Side-chain swaps in a minibinder against a bacterial aspartic protease

A phenylalanine, set between a serine and a glycine in a β-strand, is the most distinctive residue at the site considered here. It belongs to the target, a retroviral-like aspartic protease family protein from the Klebsiella/Raoultella group, or possibly one domain of it. All structures and effects on binding were computed, and none was measured.

Target: MSQTITIHFIKNDKTLTNKPEPGTRPVIKVTINPSSGDDHCISINEKKKSVFALVDTGADDFYVDEELVNELGLPLKTGVKSTRLISGVTETESTQHNAIMKIDDINKSFGVSLTKIKTSSFGFHYQVILGMSLIRLGKLTMDSVNNIYTLILPDEI

Starting binder, 67 residues: LFITFPLNPDFDHSVLEADGIEARARGGRLYVSDNLELERTYSVRVRARRGDEVIDYTIRIRRDRNN

The predicted pose of the binder on its target:
């Protein structure tokens, strides 16, 4: 059994369209909670925010906007300093932060580590990036012939 | 409804016992019910196996009140 997530395309004016247009970005809506969890002790904070997440096959993993990290106080993942390449070719030093991420279209919540980046300060209207670590678990469809833009995830991921 | 957490991908995991919650391990992830009471600590006992190596340990899970 699987669950289907509809991908929308966000315009520069923050409105959504159901098909890709020049300058739009493929997004889904997610909800982020702070979570700390070291040494087999997981704590989930009730503070949360719903934001758009970029669906990005050119990204390896999960990334989160610095402003969202600061707003929610996302806990630093201890003992790890990571350099992440958003496109796989550029290296920068950054930190990782623990969170619970819920995909709003389906009732799935994930404990995730998110690498801090800058998105909103550059004018982007998404604050999370969902890379191949999620996308490879399901079926991504970007079919402009049939107008189908979905991510399908199995129930057991 | 479940919340999932990554487990160490080098091991195969199973849940031995879960106190007060529904929990299972599959595909390198721990699944726990998301209807956790605020300020209550739950315990999930887990077995991790890699070849001949077997490690049993406890994962404690807590939902904290914000602010």
């Amino acid at each position: 059994m699987s669950q289907t997530i509809t991908i929308h395309f966000i315009k520069n004016d923050k409105t959504l369209t159901n098909k890709p247009e020049p300058g739009t970005r493929p997004v889904i809506k997610v909800t982020i909670n702070p979570s700390s969890g070291d040494d087999h002790c997981i704590s989930i904070n009730e503070k949360k925010k719903s934001v758009f997440a970029l669906v990005d096959t050119g990204a390896d993993d999960f990334y989160v906007d610095e402003e969202l990290v600061n707003e929610l106080g996302l806990p630093l993942k201890t003992g790890v300093k990571s350099t992440r390449l958003i496109s796989g070719v550029t290296e920068t030093e950054s930190t990782q932060h623990n969170a619970i991420m819920k995909i709003d279209d389906i009732n799935k919540s994930f404990g995730v580590s998110l690498t801090k980046i800058k998105t909103s300060s550059f004018g982007f209207h998404y604050q999370v990036i969902l890379g191949m670590s999620l996308i490879r678990l399901g079926k991504l469809t970007m079919d402009s012939v049939n107008n189908i833009y979905t991510l399908i995830l199995p129930d057991e991921i | 409804l479940f919340i999932t957490f990554p487990l160490n991908p080098d091991f195969d995991h199973s849940v031995l016992e879960a106190d007060g919650i529904e929990a299972r391990a599959r595909g390198g992830r721990l699944y726990v019910s998301d209807n956790l009471e605020l300020e209550r600590t739950y315990s999930v006992r887990v077995r991790a196996r890699r070849g001949d190596e077997v490690i049993d340990y406890t994962i404690r899970i807590r939902r904290d009140r914000n602010n």

The starting binder served as the first lead, although the model could not place it reliably on the target. Each design was made from the current lead and compared with it.

The first swap was Phe5His, in the binder's first strand, where no contacts could yet be assigned. The design came out behind in the prediction. Its placement remained uncertain, so no contact explained the loss.

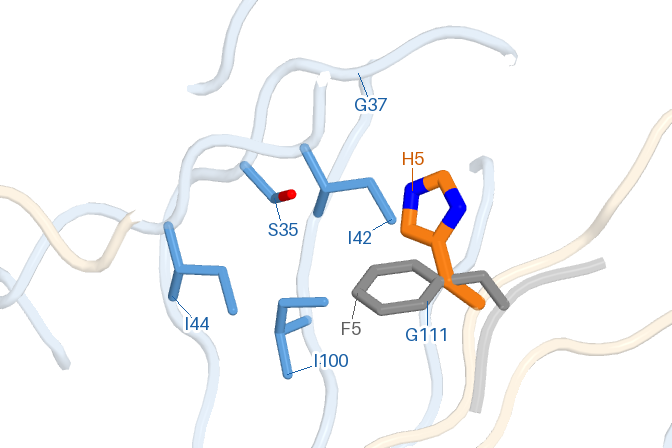
Phe5His with target Ile42, Ile44, Ile100 and Gly111 among the residues drawn; in close-ups the old side chain is gray, the new one orange and the target blue. The close-ups each come from a single predicted structure, whose polar contacts are dashed; the text follows the consensus of the predictions, so the two can differ.

Ile3Pro changed another residue of that strand with no known partner. This was expected to be a weaker binder, and it too lacked a dependable pose. Proline has no backbone NH and may have disrupted the strand.

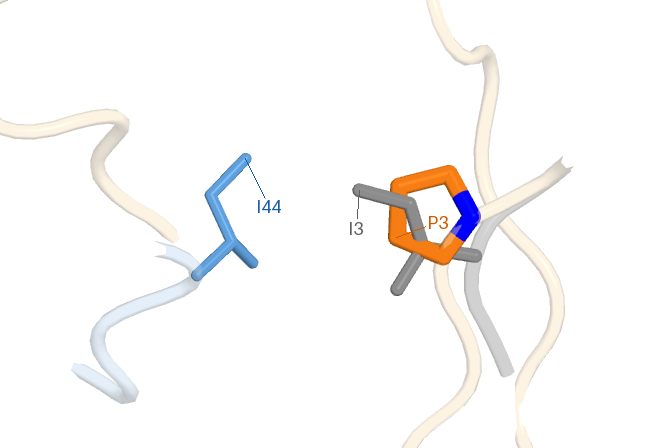
Ile3Pro near target Ile44, with the old binder laid onto the new pose.

Arg29Trp/Ile59His/Asn66Gln altered the fourth strand, the sixth strand and the tail, none with established contacts. The prediction put it behind. With the pose still unresolved, no single swap could be blamed.

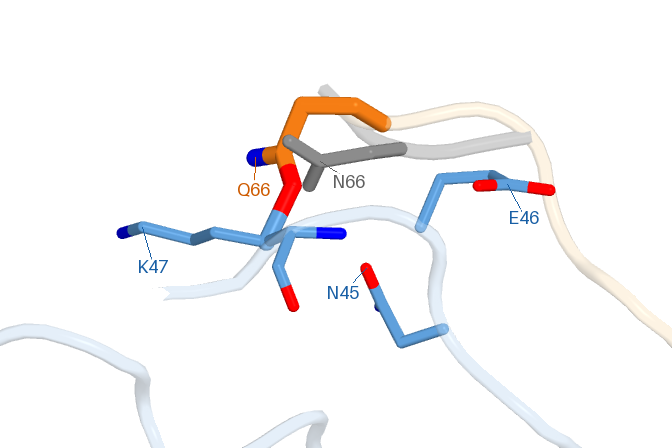
Asn66Gln near target Asn45, Glu46 and Lys47.

Arg26Lys/Ile61Phe/Arg62Gln replaced residues in the third and sixth strands, whose partners were likewise unknown. A weaker binder was expected. The model again found no convincing placement, leaving the cause open.

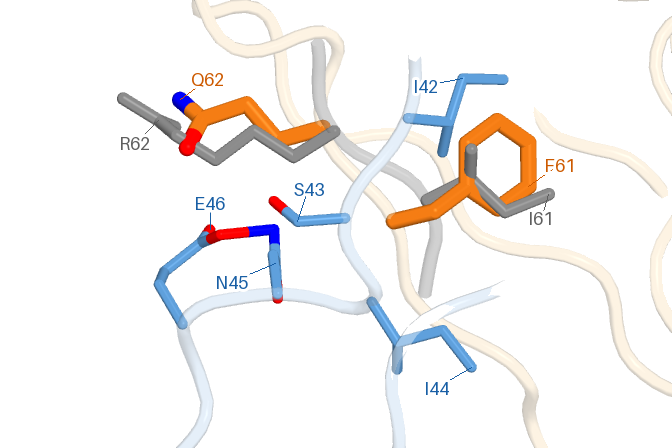
Ile61Phe and Arg62Gln near target Ile42 to Glu46, with the old binder laid onto the new pose.

Thr4Ile exchanged a first-strand hydroxyl group, with no assigned contact, for hydrocarbon. The design came out far ahead in the prediction and became the current lead. The binder now had a defined pose, with Ile4 lying against target Lys108 and Phe110 and its backbone hydrogen-bonded to target Ser109 and Gly111. Isoleucine favors strands, and it probably anchored this pairing by covering the phenyl ring and the aliphatic part of the lysine.

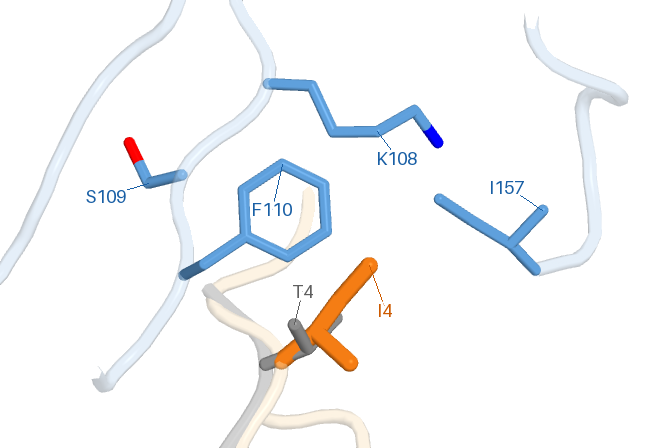
Thr4Ile with target Lys108, Ser109, Phe110 and Ile157.

Arg62Tyr replaced a sixth-strand residue that rested on target Ser43 and made backbone hydrogen bonds to target Ile42 and Ile44. It fell behind in the prediction. The backbone bonds survived, but both the Ser43 contact and a hydrogen bond from binder Asp64 to that serine disappeared. A rigid ring may have fitted there less well than a flexible chain.

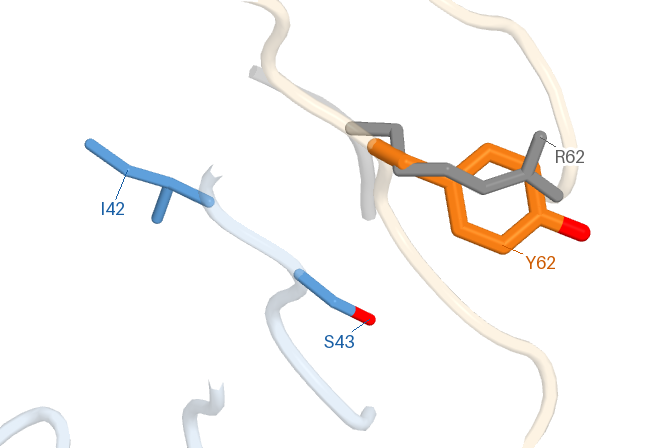
Arg62Tyr with target Ile42 and Ser43.

Asn66Ala shortened a tail residue that leaned on target Glu46 and Lys47. This design was expected to be a stronger binder and took over as the lead. Alanine kept both contacts, while binder Arg65 gained a backbone hydrogen bond to target Asn45 and binder Tyr31 lost contact with target Ile157. Perhaps the smaller side chain let the tail settle closer.

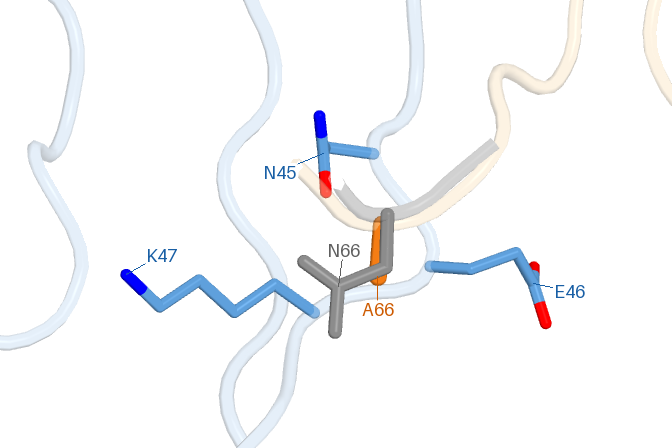
Asn66Ala with target Asn45, Glu46 and Lys47.

Leu1Gly removed the binder's N-terminal side chain, which lay against target Asn107. The prediction was essentially unchanged, and the lead stayed. Glycine only grazed Asn107, and binder Arg62 and Arg65 lost their respective contacts with target Ser43 and Asn45. The leucine apparently contributed little.

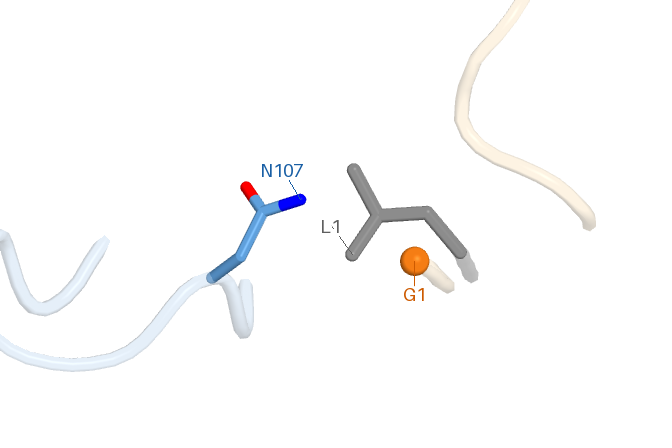
Leu1Gly with target Asn107.

Pro6Leu changed a first-strand residue that just brushed target Gly111. A weaker binder was predicted. Leucine made no more contact than proline had, so the interface offered no explanation, though proline's rigidity may have helped shape the binder.

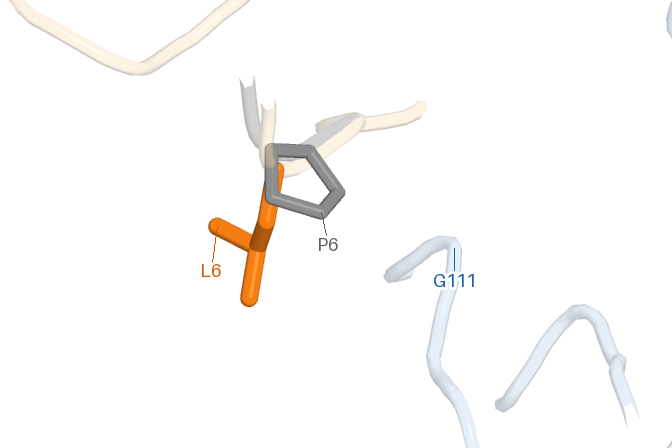
Pro6Leu with target Gly111.

Ile61Thr/Arg63Gln/Ala66Met changed the sixth strand and tail. Ile61 had sat against target Ile42, Arg63 had formed a salt bridge with target Glu46, and Ala66 had touched target Glu46 and Lys47. The design came out far behind in the prediction, and the model could no longer place it reliably. Lost hydrophobic surface, lost charge and added bulk were all plausible causes.

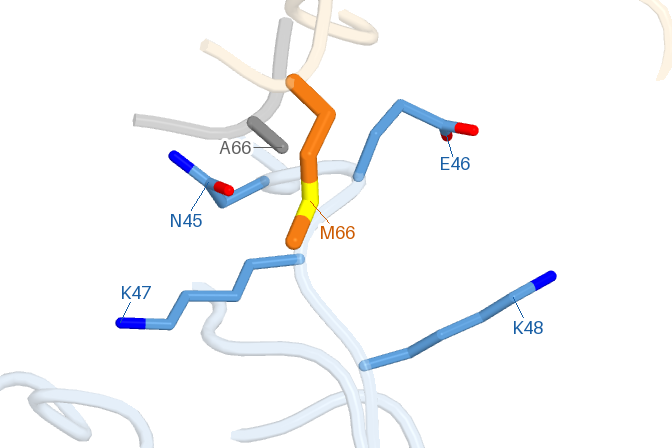
Ala66Met near target Asn45 to Lys48, with the variant laid onto the earlier design's pose.

Arg63Thr changed only the arginine that lay along target Glu46 and paired with its charge. This was expected to be a weaker binder. Threonine scarcely reached target Ile44 or Glu46, and a new backbone hydrogen bond from binder Ala66 to Glu46 did not compensate. Since glutamine had also featured in a loss here, a long, positive side chain seemed to matter.

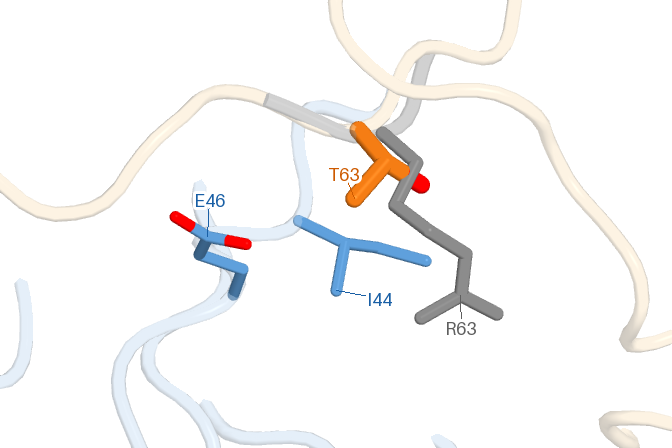
Arg63Thr with target Ile44 and Glu46.

Leu1Gly/Arg24Tyr/Arg29Phe combined the N-terminal trim beside target Asn107 with swaps in the third and fourth strands. Arg24 had no lasting target contact, while Arg29 lay against target Ile157 and hydrogen-bonded to its backbone. The design came out ahead in the prediction, and all three swaps were carried forward. Tyr24 rested on target Glu156 and hydrogen-bonded to it, Phe29 met Ile157 without the former hydrogen bond, and binder Arg63 now touched target Ile44, although binder Arg65 lost its bond to target Asn45. Because Leu1Gly alone had been neutral, the gain probably came from one or both rings covering the target's C-terminal end.

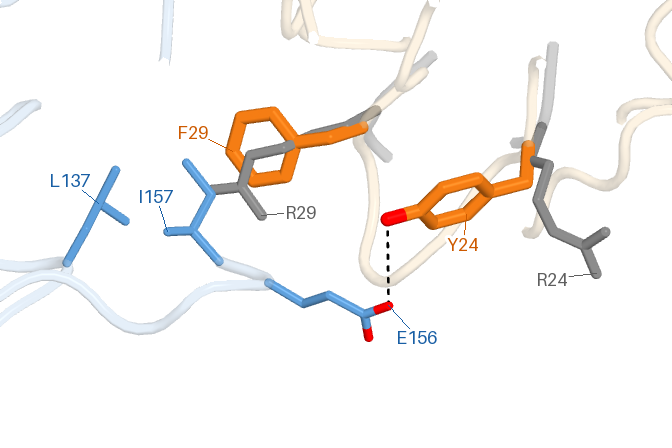
Arg24Tyr and Arg29Phe with target Leu137, Glu156 and Ile157.

Phe2Leu/Tyr24His/Arg65Tyr replaced Phe2, backbone-bonded to target Ser109, Tyr24, bonded to target Glu156, and Arg65, which skimmed target Asn45 and Glu46. It drew level in the prediction and was not kept. Leu2 added a backbone bond to target Asn107, His24 preserved the Glu156 contacts, and Tyr65 stayed peripheral, while binder Arg63 slipped off target Ile44. These positions seemed tolerant, unless opposing effects cancelled.

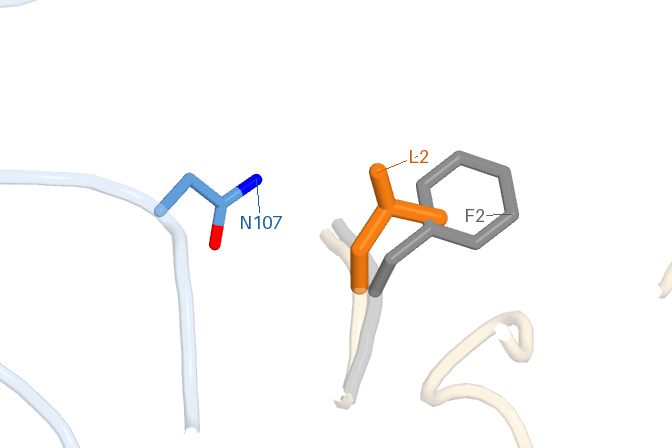
Phe2Leu with target Asn107.

Ile4Asn put an amide in place of the hydrocarbon covering target Lys108 and Phe110. The design was expected to be a far weaker binder. Asn4 kept the backbone bonds to target Ser109 and Gly111 but left Lys108 and Phe110 for target Ile157, hydrogen-bonding to its backbone. Binder Tyr31 also gained contact with Ile157, and binder Tyr24 lost its bond to target Glu156. As with threonine, a polar group appeared to be a poor substitute for nonpolar packing here.

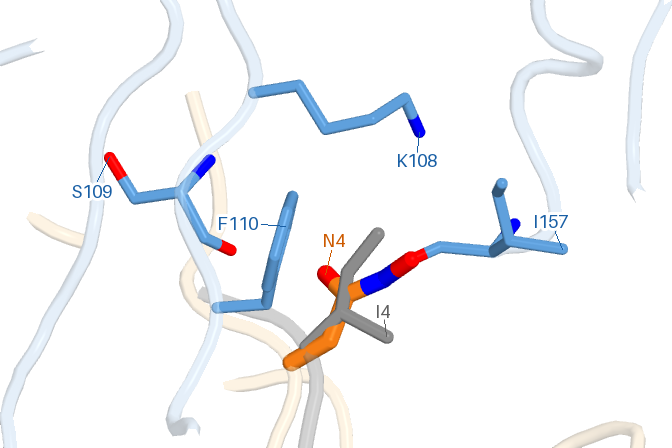
Ile4Asn with target Lys108, Ser109, Phe110 and Ile157.

Gly27Asn added a side chain to a binder loop with no persistent target contact. Predicted binding hardly moved, so the lead stood. Asparagine only brushed target Ile157, probably too lightly to matter, and binder Arg63 lost its contact with target Ile44.

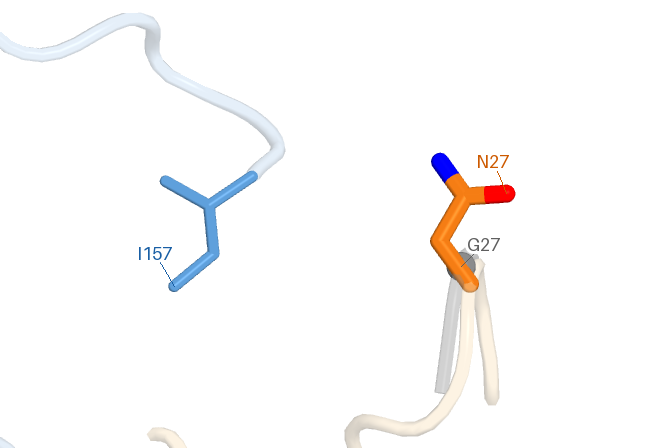
Gly27Asn with target Ile157.

Ser14Glu changed a second-strand residue that lay away from the target. The prediction rated it about even with the lead, which was retained. Glutamate found no partner either. Binder Arg63 again parted from target Ile44, suggesting that this contact was dispensable.

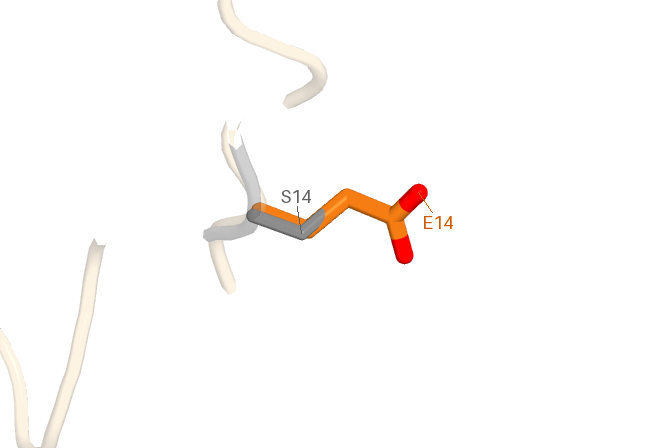
Ser14Glu, with no target residue close enough to be drawn.

Gly1Tyr/Phe5Tyr/Ile61Trp enlarged Gly1, at the fringe of target Asn107, Phe5, nestled against target Ile42, Ile100 and Gly111, and Ile61, also on Ile42. It came out behind in the prediction. Tyr1 hydrogen-bonded to Asn107, Trp61 extended to target Ile44, and binder Pro6 closed on Gly111. However, Tyr5 lost Ile100, binder Ile3 lost Ile100 and target Ser109, and binder Arg63 lost Ile44. Extra bulk or polarity may have disturbed the hydrophobic cluster, but no swap was tested alone.

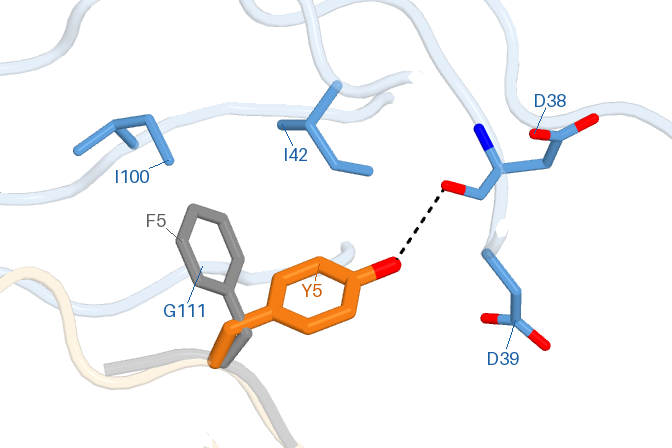
Phe5Tyr with target Asp38, Asp39, Ile42, Ile100 and Gly111.

The best design overall carried Leu1Gly/Thr4Ile/Arg24Tyr/Arg29Phe/Asn66Ala. It had a confidently modelled interface and was expected to be a far stronger binder than the start.

Its sequence: GFIIFPLNPDFDHSVLEADGIEAYARGGFLYVSDNLELERTYSVRVRARRGDEVIDYTIRIRRDRAN

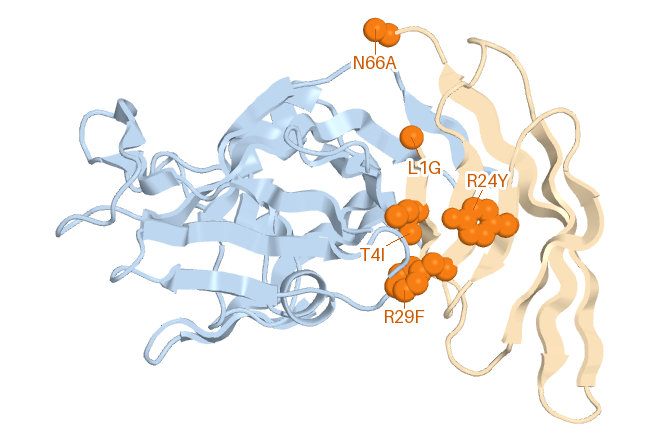
The final complex, with the target pale blue, the binder pale orange and the side chains that differ from the start as orange spheres.

For this target, the predictions favored a binder that paired backbone to backbone along two edges, its first strand with target Ser109 and Gly111 and its sixth with target His40 to Glu46. The clearest preference was for a nonpolar side chain, isoleucine, at binder position 4, over target Lys108 and Phe110. Binder Ile3, Phe5 and Ile61 covered the patch formed by target Ile42 and Ile100, and every design that altered them fell behind.

Around that core, the predictions favored arginine at binder position 62 beside target Ser43, arginine at 63 opposite target Glu46, proline at 6 and a small residue at 66. Rings at binder positions 24 and 29, against target Glu156 and Ile157, were favored as a pair, while positions 1, 14 and 27 appeared tolerant. The changes to avoid were polar side chains at position 4, proline at 3, loss of the charge at 63 and, less certainly, added bulk or polarity at 5 and 61.